Self-Test: Nanobody Mutations Against a Cofactor-Biosynthesis Protein

The target is a dinitrogenase iron-molybdenum cofactor biosynthesis protein, possibly one domain of it. The binder is a nanobody, a single antibody domain that reaches its target through three variable loops (CDR1 to CDR3) and sometimes through the framework between them.

Target sequence: MKIAFATEENKGIESMLAYHFGRCPYYVFVDVRGTEVKSTETKENPFFNSHEPGVAPKFIANEKAEIIIAGGMGPRAIEWFKNLGVKAITTRPRKIKDILQDYFDGNL
Starting binder sequence: QVQLQESGGGLVQAGGSLRLSCAKSGRNTLILGRGWFRQAPGKEREFVAAINLDLNTTNYADSVKGRFTILRDKGMNTAYLQMNSLEPEDTAVYYCAASSSTDVLVRGSTFWGQGTQVTVSS

Co-folded model of the target and the binder:
Amino acid sequence: MKIAFATEENKGIESMLAYHFGRCPYYVFVDVRGTEVKSTETKENPFFNSHEPGVAPKFIANEKAEIIIAGGMGPRAIEWFKNLGVKAITTRPRKIKDILQDYFDGNL
Amino acid sequence: QVQLQESGGGLVQAGGSLRLSCAKSGRNTLILGRGWFRQAPGKEREFVAAINLDLNTTNYADSVKGRFTILRDKGMNTAYLQMNSLEPEDTAVYYCAASSSTDVLVRGSTFWGQGTQVTVSS
């Protein structure tokens, strides 16, 4: 299962979640098997300064993420993710490793 | 909590090989590190091998480099220690470790198995 996080940092699993899915400097993609990390990959957000709708959701879907997690996203972004088959989750910003633990605990 | 069960220990002649297995069970704890430690009689527990699951990097004690390899299965439930070119000095109880930290040495973040005896005869 691959999970995308919008992040403020390029620190892998220790990165802080970004406040907005599309205005973040990075995305961290975490591939998990059960509750164990298989791999992580960080990519710079190529649309950091873009105002074009749908480009960031399409980018995340093209990376084969099943879930996108960010501090916030607007209703249009949620609709884009729904149409692309990506589950969108918003949560308070904190280290993504802690968010992932909350997800496994059923608290997200 | 996380439970770890080692297997594959035993008696082996010097120069031989042995593969230790560490099955992980339990739920809900994100695991970011796996490792192996050992303790010989009258000595402190010492680090053998680890894998940082975030960076996918391995680290080995100098005494085992080139002889031992840490591995994981596809399901990520089982870690292995492949031990080649065994010497009598490798005789110890071997403990597997799993950690909610990428560093298995971080106190309080690491879960331990019960240990498996490895004995290397001359």

Residues are numbered sequentially along each chain, not by an antibody scheme. The structures and rankings here are all computed, and only experiments could confirm them.

The site on the target combines a strand from Arg33 to Thr40, a helix contributing Lys97, Leu100, Gln101, Phe104 and Asp105, and a loop at Lys11, Gly12 and Ile13. In the starting model, the binder meets it mainly with CDR1, helped by Leu53 and Asp54 in CDR2 and by framework residues Lys24, Arg72 and Met76. Target residue Glu36 is a hub, with modelled salt bridges to binder residues Lys24, Arg34 and Arg72.

Each step below tests one mutation on the incumbent, the best-ranked design so far. Try to guess each outcome before reading on.

Step 1. T29Y replaces a small polar residue in CDR1 with a large aromatic one. How does it compare with the starting design?
Result: T29Y underperforms in silico, so the starting design remains the incumbent. Thr29 of the binder makes a backbone hydrogen bond to target Thr35, whereas the model does not place Tyr29 reliably. The extra bulk may be hard to fit here.

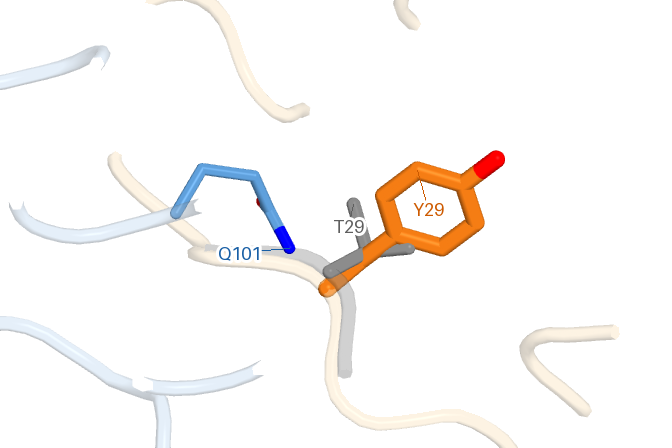
Close-up of T29Y, with the old side chain in gray, the new one in orange and target residue Gln101 in blue. These views use one predicted model apiece and draw its polar contacts as dashes; the text follows the consensus of the predictions, so the two can differ.

Step 2. L53Y exchanges an aliphatic side chain in CDR2 for a larger aromatic one with a hydroxyl. Does the ranking rise or fall?
Result: It falls, and the starting design stays in place. Leu53 rests against target Glu36, but the position of Tyr53 is uncertain in the model. Tyrosine's greater size may suit this spot less well than compact leucine.

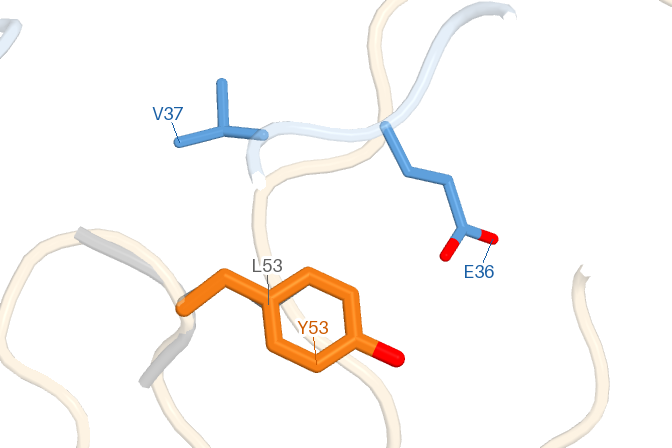
Close-up of L53Y, with target residues Glu36 and Val37 drawn.

Step 3. R27K swaps one positively charged side chain for another, near the start of CDR1. What does so conservative a mutation do?
Result: R27K ranks higher and becomes the new incumbent. Neither Arg27 nor Lys27 holds a lasting contact with the target, so the interface does not explain the gain. Positive charge is kept at this position, but the model gives no reason for preferring lysine.

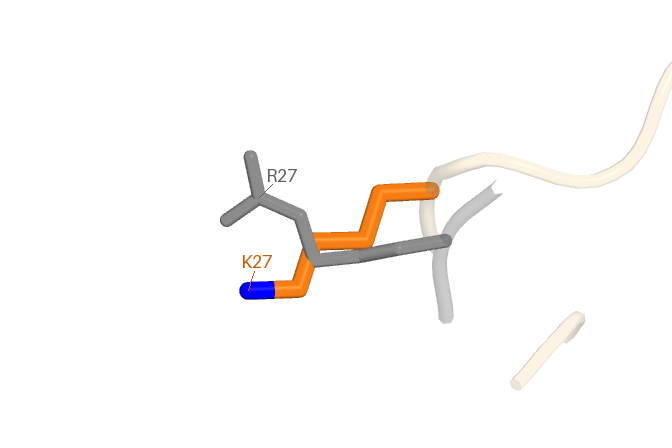
Close-up of R27K, where no target residue is close enough to be drawn.

Step 4. D54S replaces a negatively charged CDR2 residue with a smaller, neutral, polar one. Can serine stand in for aspartate?
Result: Not by this prediction: D54S ranks far lower, and the R27K design is kept. The side chain of Asp54 hydrogen-bonds to the backbone of target Ile13 and to Thr40, and it also touches Gly12 and Ile13. Ser54 keeps the backbone hydrogen bond to Thr40 and a contact with Ile13, but loses both side-chain hydrogen bonds. That loss probably accounts for much of the drop.

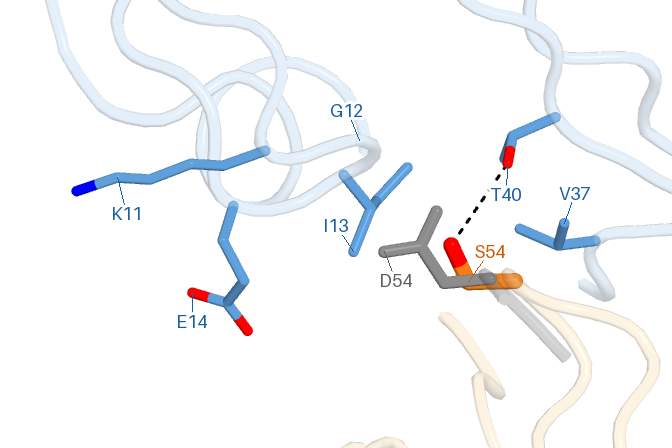
Close-up of D54S, with target residues Lys11, Gly12, Ile13, Glu14, Val37 and Thr40 drawn.

Step 5. T102D puts a negative charge into CDR3 in place of a neutral threonine. Is the charge tolerated?
Result: T102D underperforms in silico by a wide margin, leaving the incumbent unchanged. Thr102 has only a marginal contact with target Ile13, and Asp102 has no dependable placement. A charged group near a hydrophobic isoleucine may be unfavorable, though so slight a contact explains little of so large a drop.

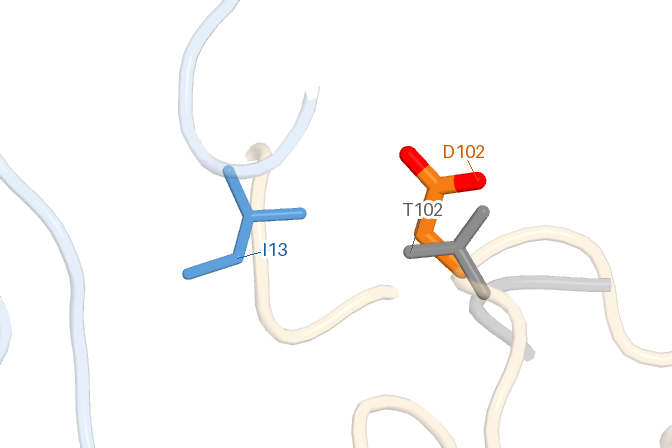
Close-up of T102D, with target residue Ile13 drawn.

Step 6. D54N keeps nearly the size and shape of aspartate in CDR2 but removes its charge. Is shape enough?
Result: Apparently not, since D54N ranks far below the incumbent and is dropped. Asn54 still hydrogen-bonds through its side chain to the backbone of target Ile13, and its own backbone still bonds to Thr40. What disappears is the side-chain hydrogen bond to Thr40, along with the Gly12 contact, while binder Asn28 gains a contact with Thr35. The missing charge is a likely factor.

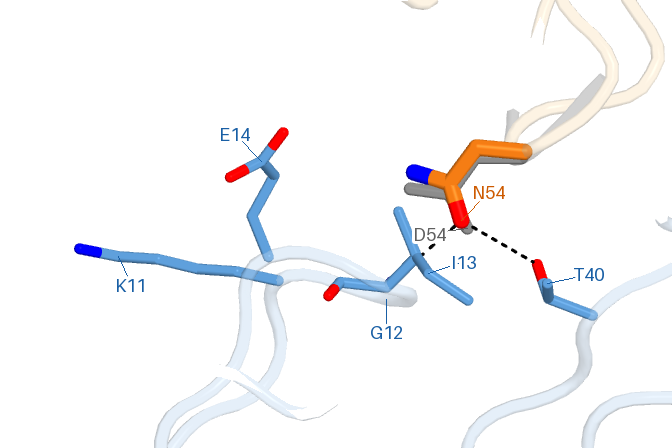
Close-up of D54N, with target residues Lys11, Gly12, Ile13, Glu14 and Thr40 drawn.

Step 7. G108E replaces the smallest residue, here in CDR3, with a long, negatively charged one. What happens?
Result: G108E outperforms the incumbent in silico and is carried forward alongside R27K. Neither Gly108 nor Glu108 makes a lasting contact with the target, so the modelled interface offers no direct explanation.

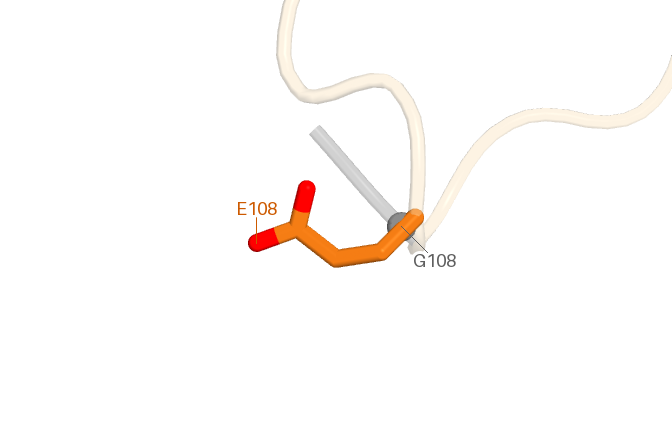
Close-up of G108E, where no target residue is close enough to be drawn.

Step 8. R34A cuts a long, positively charged CDR1 side chain back to a methyl group. How much does the arginine matter?
Result: A great deal, by this estimate: R34A ranks far lower and the incumbent stands. Arg34 forms a salt bridge with target Glu36, while the model cannot settle where Ala34 belongs. Alanine has no charge with which to pair with Glu36, which plausibly explains the fall.

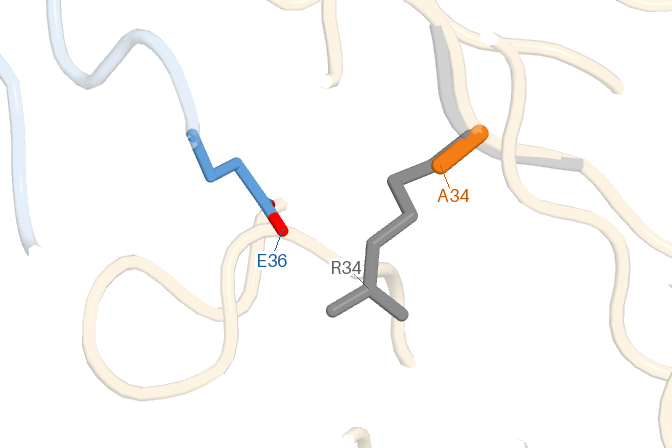
Close-up of R34A, the variant laid onto the earlier design's pose, with target residue Glu36 drawn.

Step 9. D54A leaves only a methyl group at the CDR2 aspartate position. What remains without a polar side chain?
Result: D54A falls far behind the incumbent, which does not change. Of the contacts Asp54 makes, Ala54 keeps only the backbone hydrogen bond to target Thr40. Elsewhere, Arg72 gains a salt bridge with Glu36, but Lys24 loses its own, and Lys74 no longer contacts Lys38. The backbone bond alone seems unable to make up for the missing side-chain bonds.

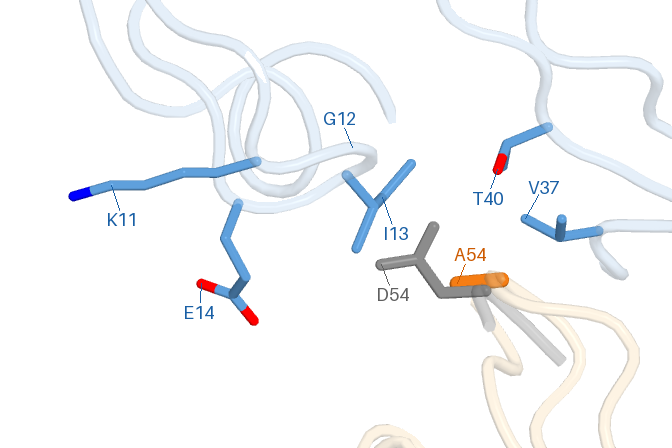
Close-up of D54A, with target residues Lys11, Gly12, Ile13, Glu14, Val37 and Thr40 drawn.

Step 10. S101D gives CDR3 a negative charge in place of a small hydroxyl. Does it help or hurt?
Result: S101D ranks higher and joins R27K and G108E in the incumbent. Residue 101 has no lasting target contact before or after. Some framework contacts shift: Arg72 gains a salt bridge with target Glu36 and Met76 touches Arg33, while contacts from Lys74 and Gly75 are lost. Whether these shifts cause the gain is unclear.

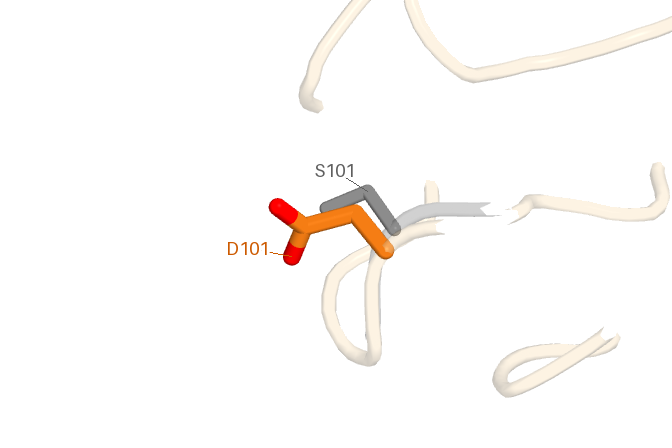
Close-up of S101D, where no target residue is close enough to be drawn.

Step 11. L30F enlarges a hydrophobic CDR1 residue into an aromatic one. Does more surface mean a better ranking?
Result: No, L30F underperforms in silico by a large margin and is not kept. Leu30 sits against target Lys97, Leu100 and Phe104. Phe30 touches more residues, including Val32, Glu36 and Val37, and keeps the backbone hydrogen bond to Gln101. However, Asn28 loses its own bond to Gln101, and Leu32 loses contacts with Ile13 and Val37. The larger ring may disturb its neighbors.

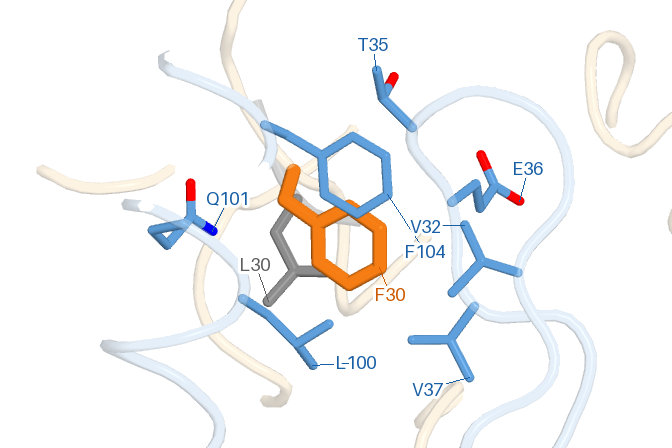
Close-up of L30F, with target residues Val32, Thr35, Glu36, Val37, Leu100, Gln101 and Phe104 drawn.

Step 12. I31T trades a hydrophobic CDR1 side chain for a smaller one with a hydroxyl. Does the position tolerate it?
Result: I31T ranks far lower, so the incumbent holds. Yet residue 31 keeps its listed contacts: backbone hydrogen bonds with target Thr35 and Val37, and packing against Glu36. Met76 loses its contacts with Arg33, Glu36 and Lys38. Threonine's smaller hydrophobic surface may contribute, but the contacts explain this result only partly.

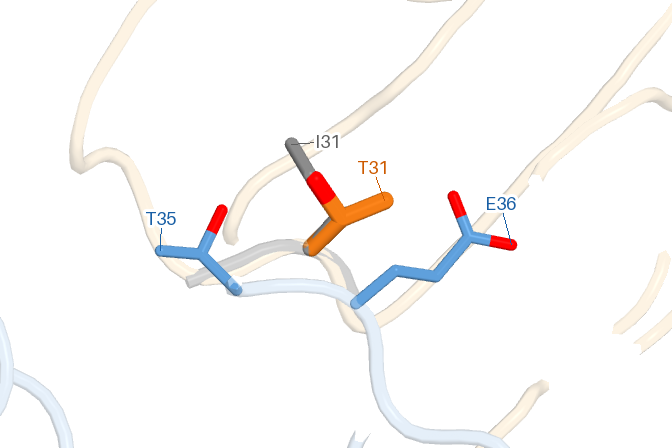
Close-up of I31T, with target residues Thr35 and Glu36 drawn.

Step 13. T29E places a longer, negatively charged side chain at the CDR1 position seen in step 1. How does it fare?
Result: T29E ranks lower, and the incumbent is retained. The backbone hydrogen bond to target Thr35 survives, but Arg72 loses its salt bridge with Glu36 and Met76 loses its contacts with Arg33 and Glu36. As with tyrosine, the larger side chain may be poorly accommodated.

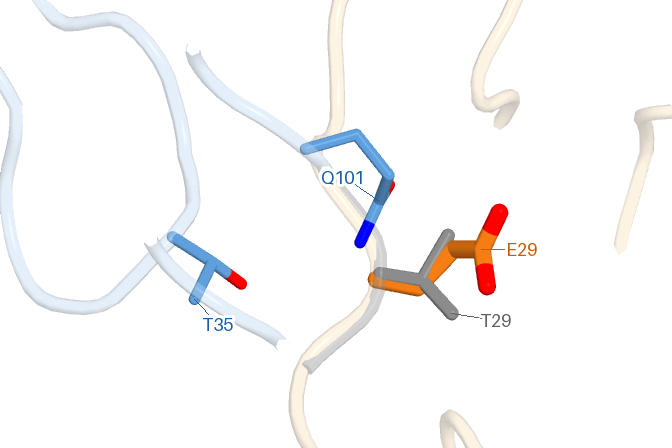
Close-up of T29E, with target residues Thr35 and Gln101 drawn.

Step 14. T102D returns, now on an incumbent that carries G108E and S101D as well as R27K. Does the new background change the answer?
Result: The answer is the same, with T102D again ranking far below the incumbent. Thr102 still only grazes target Ile13, and Asp102 still lacks a reliable position. The poor match between charge and isoleucine remains a possible, incomplete explanation.

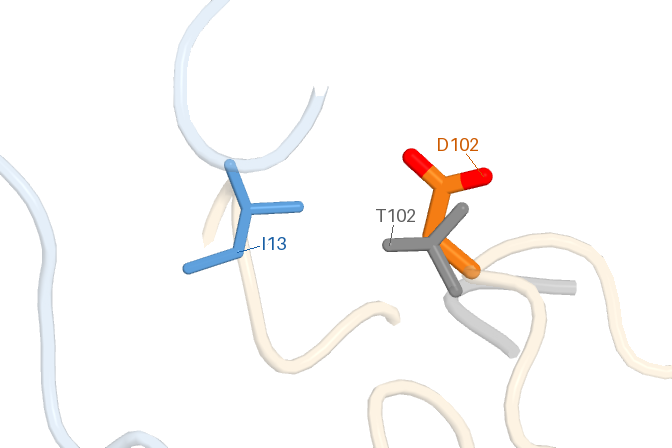
Close-up of T102D on the later incumbent, with target residue Ile13 drawn.

Step 15. L30Q makes the CDR1 leucine position polar while keeping a side chain of moderate length. Can glutamine replace leucine?
Result: L30Q does far worse in silico, and the incumbent remains. Leu30 contacts Lys97, Leu100 and Phe104 on the target helix, but Gln30 has no trustworthy placement. A polar amide is probably a weak substitute beside leucine and phenylalanine.

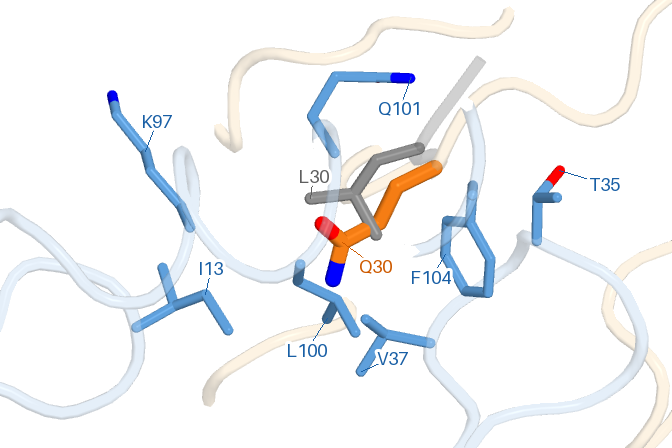
Close-up of L30Q, the variant laid onto the earlier design's pose, with target residues Ile13, Thr35, Val37, Lys97, Leu100, Gln101 and Phe104 drawn.

Step 16. D54W puts the largest aromatic side chain at the CDR2 aspartate position. Can broad packing replace charge?
Result: Not in this model, where D54W ranks far lower and is set aside. Trp54 touches Gly12, Ile13, Val28, Val30, Val37, Thr40 and Ile96 of the target and retains the backbone bond to Thr40. Both side-chain hydrogen bonds of Asp54 are gone, and Leu30 and Leu32 each lose a contact. The added hydrophobic contact seems not to repay those losses.

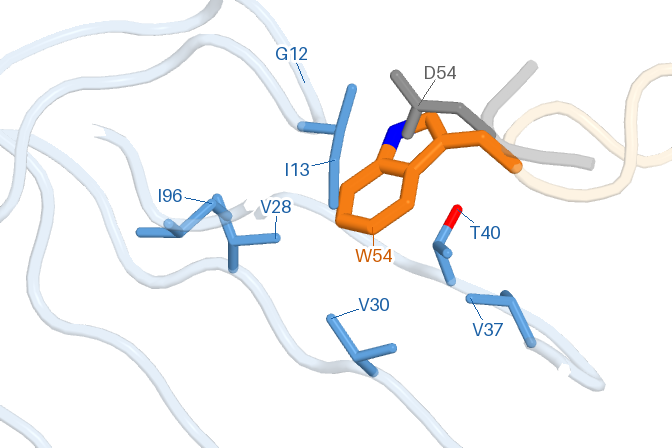
Close-up of D54W, with target residues Gly12, Ile13, Val28, Val30, Val37, Thr40 and Ile96 drawn.

Step 17. R34S substitutes a short, neutral, polar side chain for the CDR1 arginine. Is polarity sufficient?
Result: R34S underperforms in silico by a wide margin, and the incumbent survives. Ser34 has no lasting target contact, so the salt bridge with Glu36 is lost. New hydrogen bonds from Lys74, Gly75 and Asn77 to the target strand do not rescue the ranking. As with alanine, the missing positive charge is the likeliest reason.

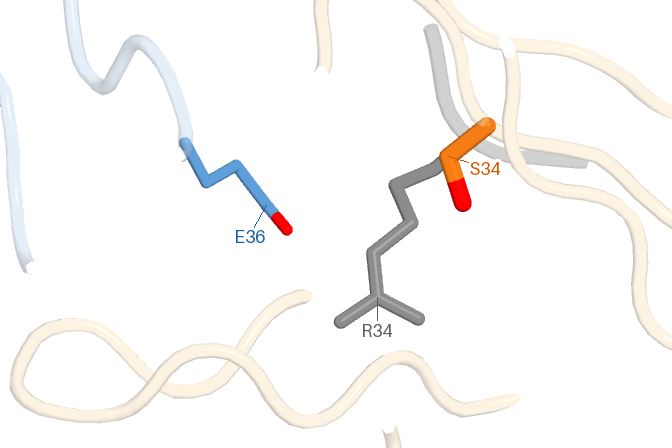
Close-up of R34S, with target residue Glu36 drawn.

Step 18. D54E keeps the negative charge in CDR2 but lengthens the side chain by one carbon. Is charge enough?
Result: Seemingly not, as D54E ranks far below the incumbent. Glu54 keeps its side-chain hydrogen bond to the backbone of target Ile13 and its backbone bond to Thr40. It still touches Thr40, but the side-chain hydrogen bond there is lost, as is the contact with Gly12. The extra length probably fits less well.

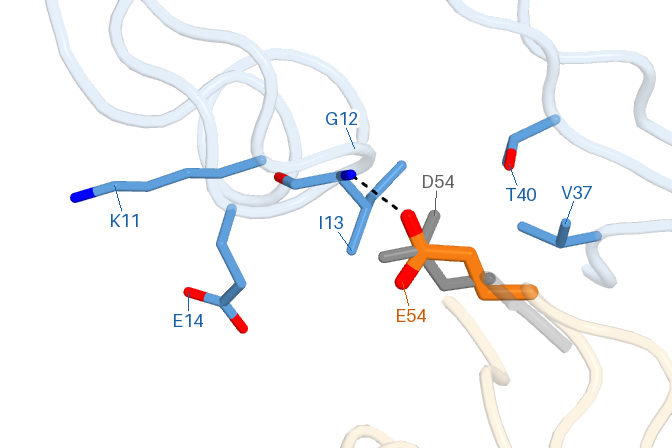
Close-up of D54E, with target residues Lys11, Gly12, Ile13, Glu14, Val37 and Thr40 drawn.

Step 19. L53E replaces the CDR2 leucine with a negatively charged side chain. What does the charge do here?
Result: L53E ranks far lower, so the incumbent is unchanged. Leu53 packs against target Glu36 and Val37, while Glu53 has no dependable position. Repulsion between like charges, Glu53 and Glu36, is a plausible cause.

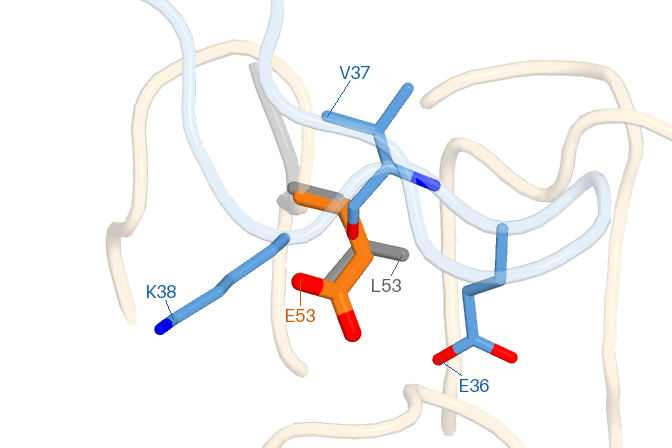
Close-up of L53E, the variant laid onto the earlier design's pose, with target residues Glu36, Val37 and Lys38 drawn.

The best-ranked design is therefore the starting nanobody with R27K, G108E and S101D, and it ranks far higher than the start in silico.

Final binder sequence: QVQLQESGGGLVQAGGSLRLSCAKSGKNTLILGRGWFRQAPGKEREFVAAINLDLNTTNYADSVKGRFTILRDKGMNTAYLQMNSLEPEDTAVYYCAASSDTDVLVRESTFWGQGTQVTVSS

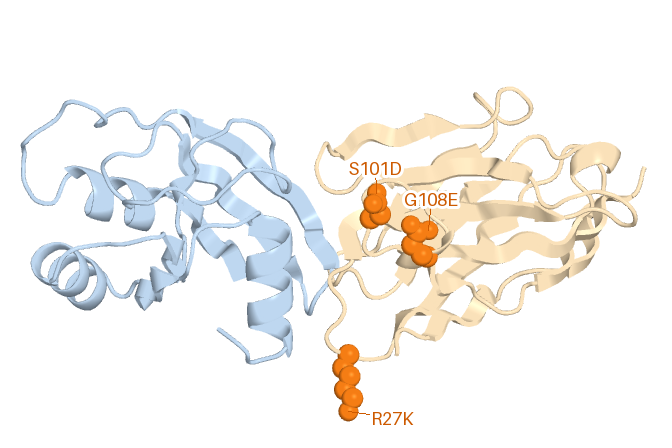
The whole final complex, with the target in pale blue, the binder in pale orange and the side chains that differ from the start as orange spheres.

What does this target want from a binder? The predictions favor a positive charge facing Glu36. Arg34 should stay, since neither alanine nor serine replaces it, and Lys24 and Arg72 add modelled salt bridges to the same residue. At position 54 they favor aspartate specifically: serine, asparagine, alanine, tryptophan and glutamate all rank far lower, and all lose the side-chain hydrogen bond to Thr40. Charge and length both appear to matter.

Position 30 favors leucine against the helix, as phenylalanine and glutamine both fare badly. Leucine is also preferred at 53, where a negative charge near Glu36 is best avoided, and isoleucine at 31, though only threonine is tested there. Position 29 favors small threonine over tyrosine or glutamate, and position 102 does not welcome aspartate.

The three gains, at positions 27, 101 and 108, all lie away from direct contact. They suggest that residues outside the interface are worth testing, but the models do not show why these mutations help.